A binder for this site on a MaoC family dehydratase has to satisfy two kinds of chemistry. The edge of a target strand offers backbone groups that need hydrogen-bond partners, while the helical surface beside it is largely nonpolar. The starting minibinder meets the edge with its first strand and the nonpolar surface with a helix.

Target sequence: MPSDIPQSVVGEELPKGVFTSTVVVDCEHIEKMLHKATRNQFTFYSDEPERLGGDATHPAPLAYIVAGIGF

Starting binder: SNNHTKMRVIIDTKAVIDYDKETGKLSVVVNQIANIIFESGEVIVLSGGAELEVDVPDSATDEEVRRLAFRIKGRLEAIAALKIYLKLKKALQ

Modelled complex:
């Protein structure tokens, strides 16, 4: 599937600076609101506050997304 | 549903960066397509995007502009992914 990304030569067939990328993350539900994410050599987890059914052991999904905007 | 135990999330991004040295305008446009593949074989396809145009000081070197462009691209990718996340939450209600 990633090899199906158009292989146009950057800067020759498209507007200047066309860049493509693919990010794949595997997610697995463990228990309650706890989830495990795996990407390449990295493993990380997400949970939720108790009011949402979790145990507050790891950041919520939105926290990771917001952090990404700040990086 | 009970078939949401495992899923693979694939984000394909296309970013277009256009810098005009004459006007000093740097434009970054990001479009993303997400394929969310569940263990059941069900697939949800979602899209998102974000764009930004900024003025670059005349004093900026080419390398400084390049670094700025890629920093903007990364931030727009995160914003586009947020839009996809919100769409997915609504779709799974």
């Amino acid at each position: 599937m990633p090899s199906d990304i158009p292989q146009s030569v950057v800067g020759e067939e498209l507007p200047k600076g066309v860049f493509t990328s693919t990010v794949v993350v595997d997610c697995e539900h463990i228990e309650k609101m706890l989830h495990k994410a795996t990407r390449n050599q990295f493993t990380f987890y997400s949970d939720e506050p108790e009011r949402l059914g979790g145990d507050a052991t790891h950041p919520a999904p939105l926290a990771y997304i917001v952090a990404g905007i700040g990086f | 549903s009970n078939n949401h135990t495992k899923m693979r999330v694939i984000i394909d991004t296309k970013a277009v960066i256009d810098y005009d040295k004459e006007t000093g305008k740097l434009s970054v446009v990001v479009n993303q397509i997400a394929n969310i593949i569940f263990e059941s074989g069900e697939v949800i396809v979602l899209s998102g995007g974000a764009e930004l145009e900024v003025d670059v000081p005349d004093s900026a070197t080419d390398e400084e502009v390049r670094r700025l462009a890629f920093r903007i691209k990364g931030r727009l990718e995160a914003i586009a992914a947020l839009k996809i996340y919100l769409k997915l939450k609504k779709a799974l209600q």

All structures, and the effect of every substitution, are computed predictions rather than measurements. Each round alters one binder residue and compares the result with the reference, the best design so far.

## Round 1: Position 33

Ile33 to Thr is predicted to be tolerated, and the reference is unchanged. Neither side chain makes steady contact with the target from this position on the second strand, which probably explains the indifference.

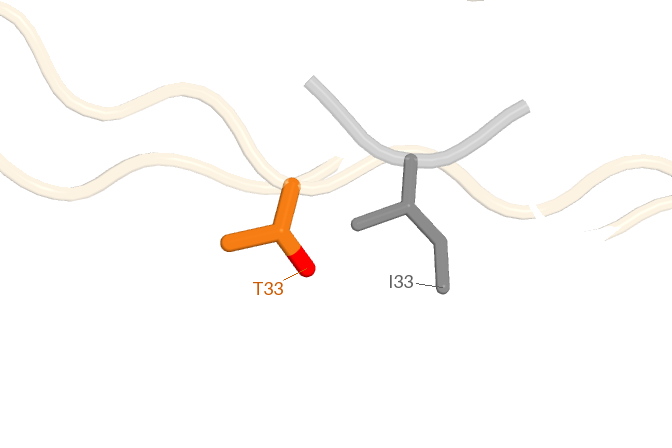
Ile33 to Thr, with the old side chain gray and the new orange; target residues, blue elsewhere, are too distant to appear. These views use one predicted model apiece and draw its polar contacts as dashes; the text goes by what most predictions agree on, which may be fewer bonds.

## Round 2: Position 8

Arg8 to Tyr is expected to give a much weaker binder, so Arg stays. From the first strand, Arg lies against target Val24 and forms a salt bridge with target Asp26. The Tyr variant cannot be placed reliably on the target, plausibly because a neutral ring cannot replace that charge pairing.

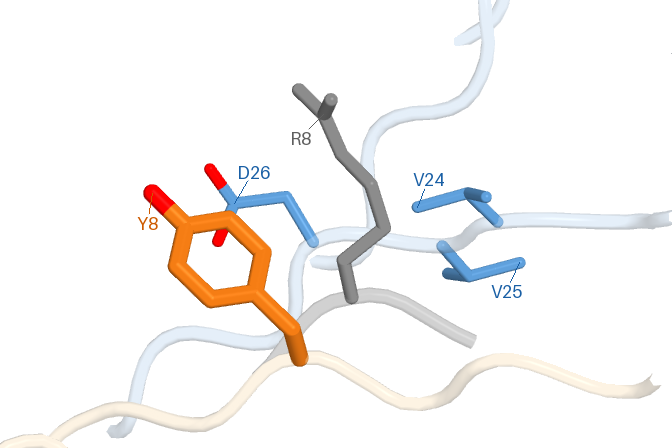
Arg8 to Tyr beside target Val24, Val25 and Asp26.

## Round 3: Position 75

Arg75 to Val scores below the reference and is dropped. Arg reaches from the helix to donate a hydrogen bond to the backbone of target Phe71. The short Val side chain has no donor, which may explain the decline, although this variant's binding arrangement is uncertain.

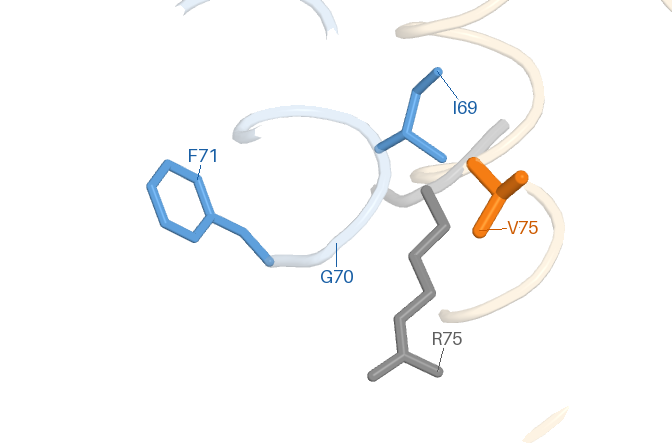
Arg75 to Val near target Ile69, Gly70 and Phe71.

## Round 4: Position 78

With Ala78 to Pro, the design is predicted to bind better and becomes the reference. Both residues sit against Gly68 and Ile69 of the target helix. Elsewhere, binder Asp12 loses its packing against target Thr22. Pro often strains a helix, and the contacts do not explain the gain; its compact ring may suit the space beside a glycine.

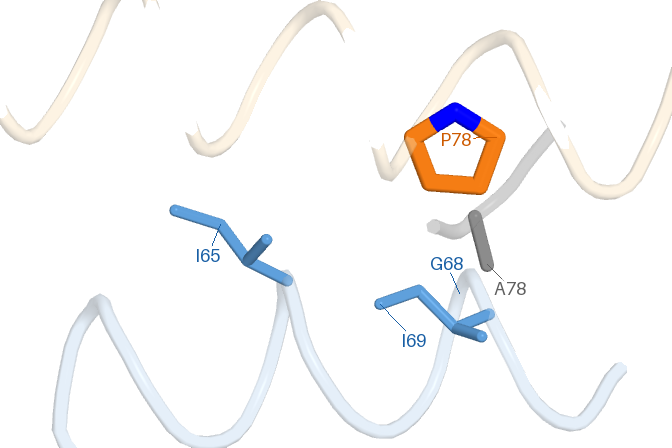
Ala78 to Pro with target Ile65, Gly68 and Ile69.

## Round 5: Position 17

Ile17 to Met ranks level with the reference, so Ile remains. The strand keeps its backbone hydrogen bond to target Gly17 but loses side-chain contact with target Phe19. A new contact between binder Arg66 and target Leu14 may compensate.

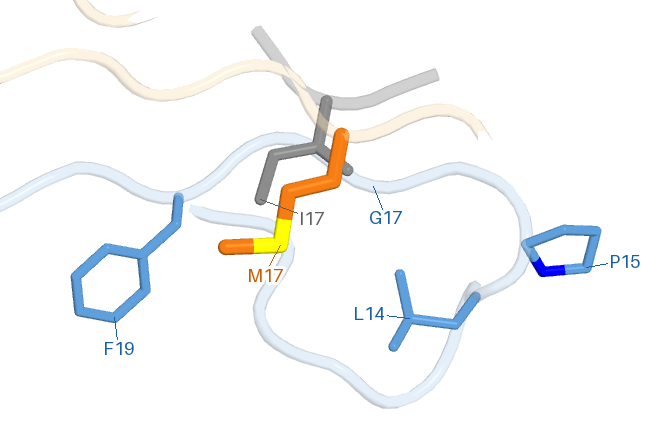
Ile17 to Met among target Leu14, Pro15, Gly17 and Phe19.

## Round 6: Position 5

Thr5 to Glu is predicted to be neutral and is not kept. This loop residue bonds to target His29 from backbone to backbone, an interaction available with either side chain.

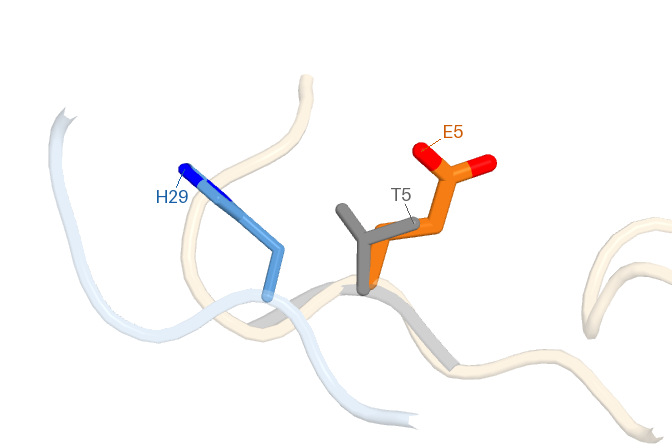
Thr5 to Glu beside target His29.

## Round 7: Position 7

Met7 to Trp is predicted to be advantageous and joins Pro78 in the reference. Met contributes only a backbone hydrogen bond to target Cys27. Trp preserves it and also rests against target Cys27, His29 and His35. The broad indole ring probably helps by covering surface near the end of the strand that flexible Met leaves unused.

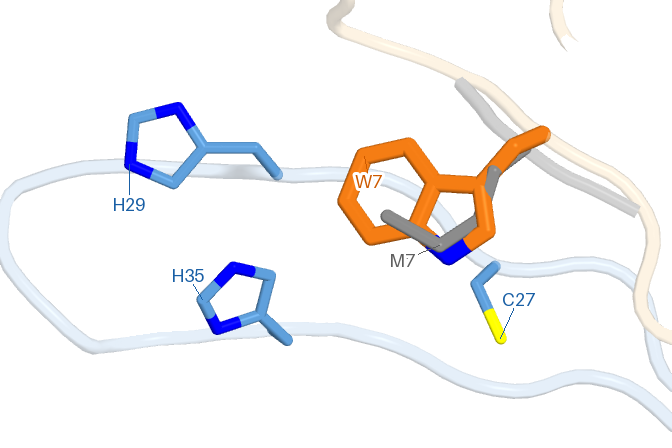
Met7 to Trp with target Cys27, His29 and His35.

## Round 8: Position 6

Lys6 to Arg scores about the same as the reference, which retains Lys. Both lie against target Glu28, and exchanging one long, positive side chain for another changes little beside this acidic residue.

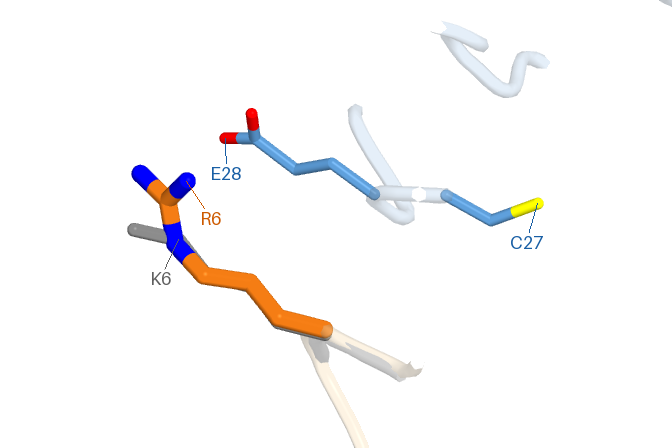
Lys6 to Arg near target Cys27 and Glu28.

## Round 9: Position 70

Phe70 to Gln is predicted to be tolerated, without displacing the reference. Phe on the binder helix meets the ring of target Phe19, whereas Gln only grazes it. The aromatic pairing therefore appears to contribute little.

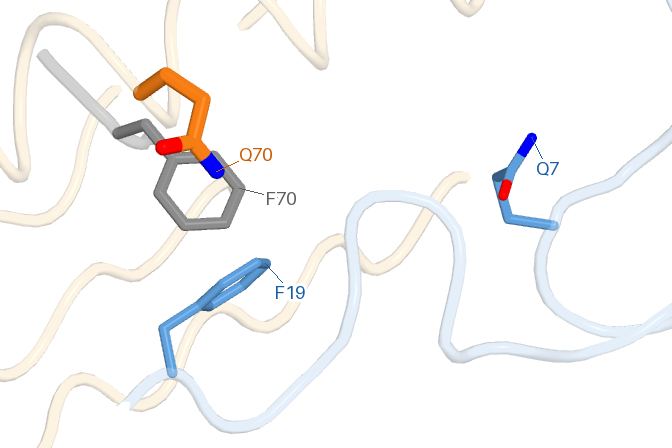
Phe70 to Gln with target Gln7 and Phe19.

## Round 10: Position 78

Pro78 to Ile ranks worse, and Pro is retained. Ile keeps the contacts with target Gly68 and Ile69 and adds one with target Ile65. More contact need not mean a better fit: the branched side chain may be too bulky where the two helices approach.

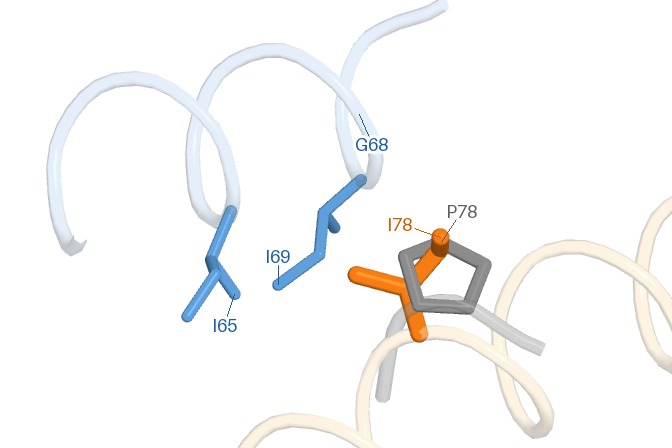
Pro78 to Ile facing target Ile65, Gly68 and Ile69.

## Round 11: Position 13

Thr13 to Tyr is predicted to be damaging and is discarded. The backbone hydrogen bond to target Ser21 survives, and Tyr adds packing against that residue. These contacts leave the loss unexplained, though a large ring may fit the paired strands less well than small, strand-favoring Thr.

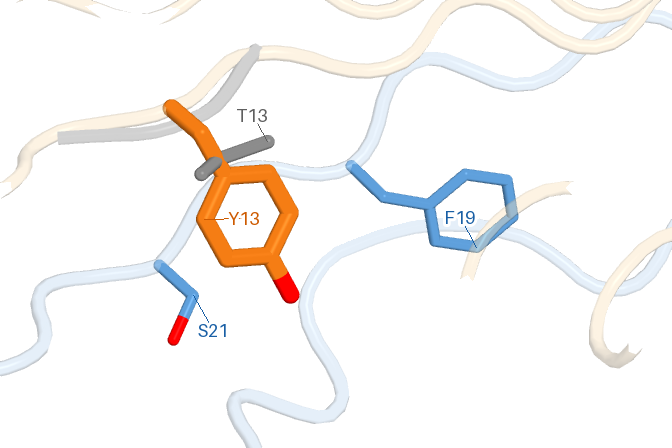
Thr13 to Tyr near target Phe19 and Ser21.

## Round 12: Position 9

The design carrying Val9 to Glu is expected to be a weaker binder, so Val stays. The backbone bond to target Val25 persists, and binder Trp7 gains contact with target Glu28. The cost may come from placing a charge in nonpolar surroundings, or from losing Val's compact, strand-favoring shape.

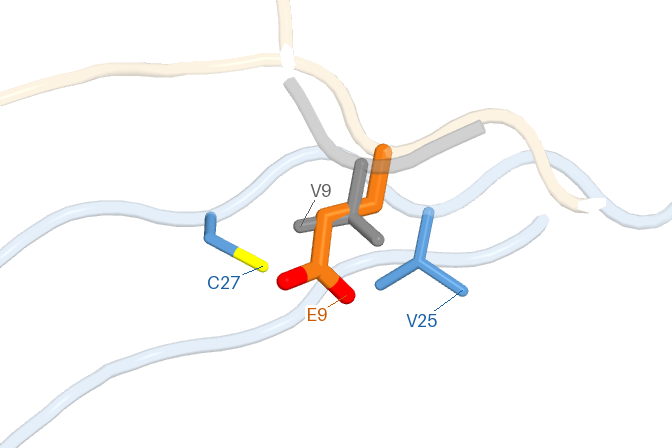
Val9 to Glu beside target Val25 and Cys27.

## Round 13: Position 70

Phe70 to Tyr ranks alongside the reference and is not adopted. Either ring lies against target Phe19, and the added hydroxyl brings no evident benefit or penalty.

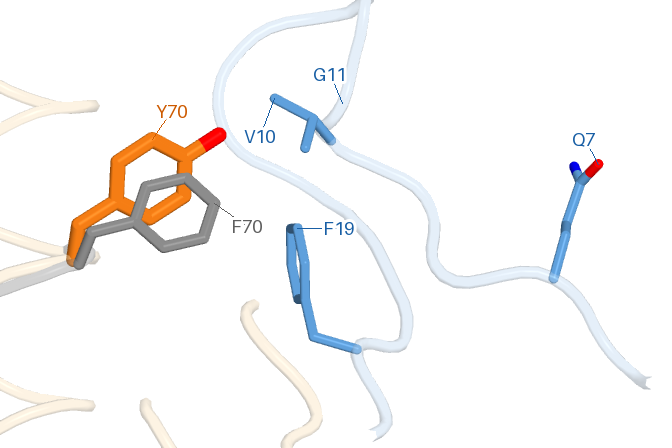
Phe70 to Tyr with target Gln7, Val10, Gly11 and Phe19.

## Round 14: Position 74

Gly74 to Arg scores above the reference and is carried forward with Trp7 and Pro78. Gly has no steady target contact, and Arg only brushes target Phe71, which hardly accounts for the gain. Replacing flexible Gly may instead steady the helix next to binder Arg75.

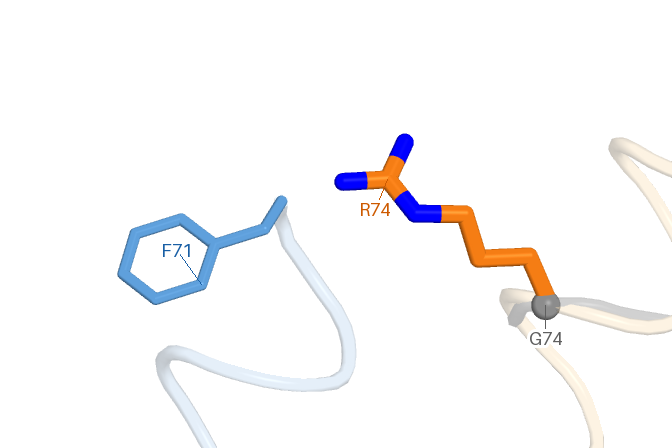
Gly74 to Arg near target Phe71.

## Round 15: Position 10

Ile10 to Gln is predicted to make little difference, and the reference keeps Ile. Gln maintains the contact with target Val24 and also reaches target Thr22. This side of the paired strands seems to accept polar and nonpolar groups alike.

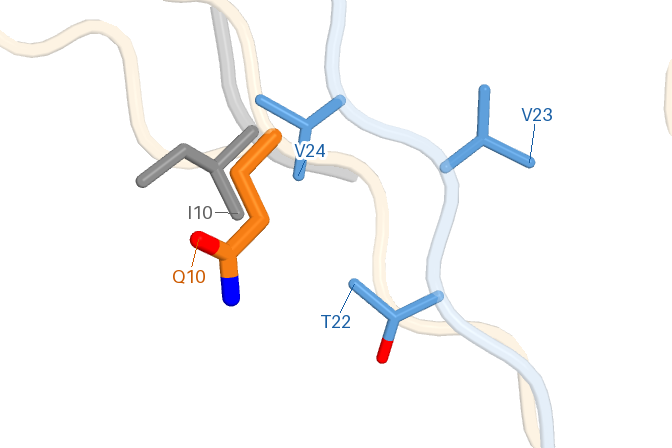
Ile10 to Gln alongside target Thr22, Val23 and Val24.

## Round 16: Position 70

Phe70 to Met scores level with the reference, so Phe remains. The flexible Met chain takes over the contact with target Phe19. Together with Gln and Tyr, it suggests that this position has no particular need for a ring.

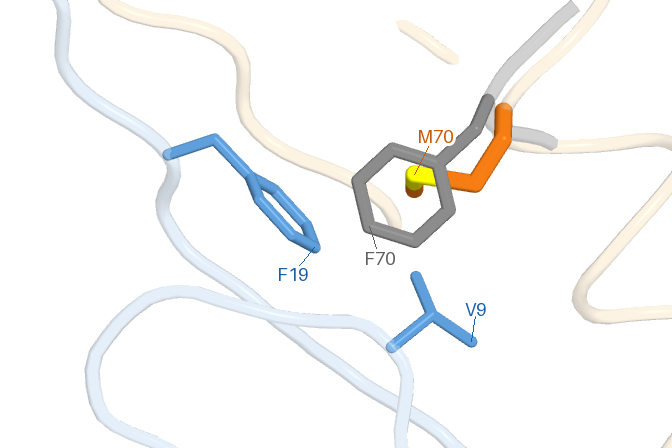
Phe70 to Met with target Val9 and Phe19.

## Round 17: Position 65

Val65 to Leu is predicted to be tolerated but is not carried forward. Both helix residues touch Pro15 in a target loop, and the extra carbon of Leu finds no further partner.

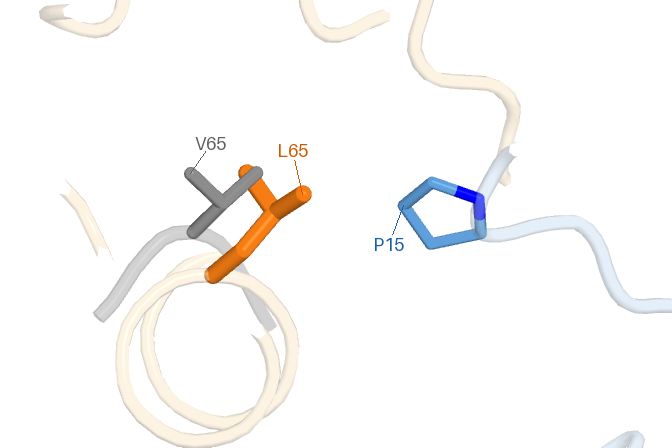
Val65 to Leu beside target Pro15.

## Round 18: Position 9

With Val9 to Phe, the design is predicted to bind worse, and the reference stands. The backbone bond to target Val25 is unchanged, and the ring adds no contact. Since nonpolar Phe and charged Glu both fall short, size and strand preference offer a likelier common explanation than charge alone.

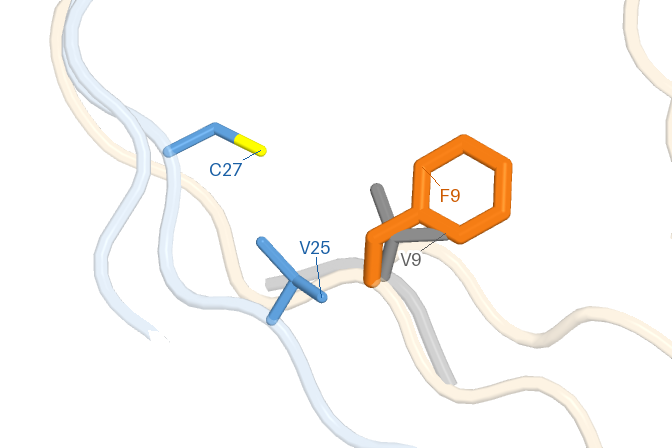
Val9 to Phe near target Val25 and Cys27.

## Round 19: Position 85

Tyr85 to Trp ranks about equal to the reference, which keeps Tyr. From the binder helix, Tyr covers target Pro61 and Ile65, and Trp extends to target Leu62 as well. The contacts do not show why this wider coverage brings no advantage.

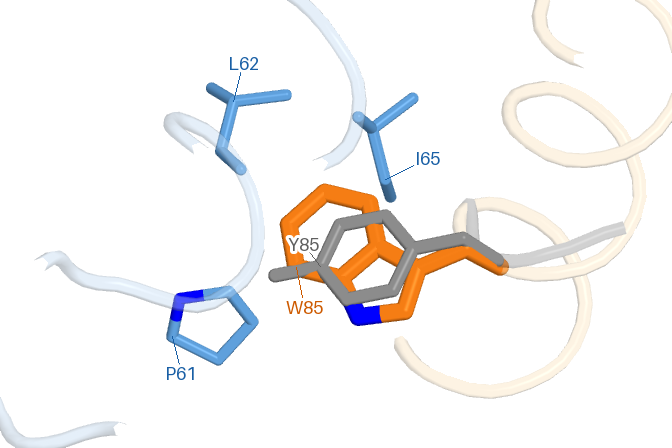
Tyr85 to Trp with target Pro61, Leu62 and Ile65.

## The resulting design

The best design combines Met7 to Trp, Gly74 to Arg and Ala78 to Pro, and is expected to be a much stronger binder than the starting sequence, with a confidently predicted interface.

Final binder: SNNHTKWRVIIDTKAVIDYDKETGKLSVVVNQIANIIFESGEVIVLSGGAELEVDVPDSATDEEVRRLAFRIKRRLEPIAALKIYLKLKKALQ

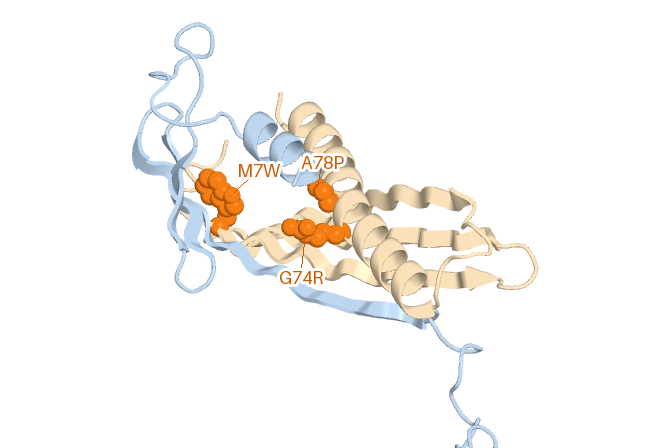
The final complex, with the target pale blue, the binder pale orange and the substituted side chains as orange spheres.

The predictions favor a binder strand whose backbone pairs with the target from Gly17 to His29. Along it, they favor a broad aromatic ring at binder position 7, Arg8 opposite target Asp26, and small, branched residues at binder positions 9 and 13. On the binder helix, they favor Arg over Gly at 74, a long hydrogen-bond donor at 75 and compact Pro at 78. Binder Ile79 and Leu82, both untested, join Tyr85 in covering the target's nonpolar helical surface.

Binder positions 5, 6, 10, 17, 33, 65, 70 and 85 accept the alternatives tried. The predictions argue against giving up Arg8 or Arg75, putting Glu at 9, or adding bulk at 9, 13 or 78 beyond Val, Thr and Pro, even when the larger side chain touches more of the target.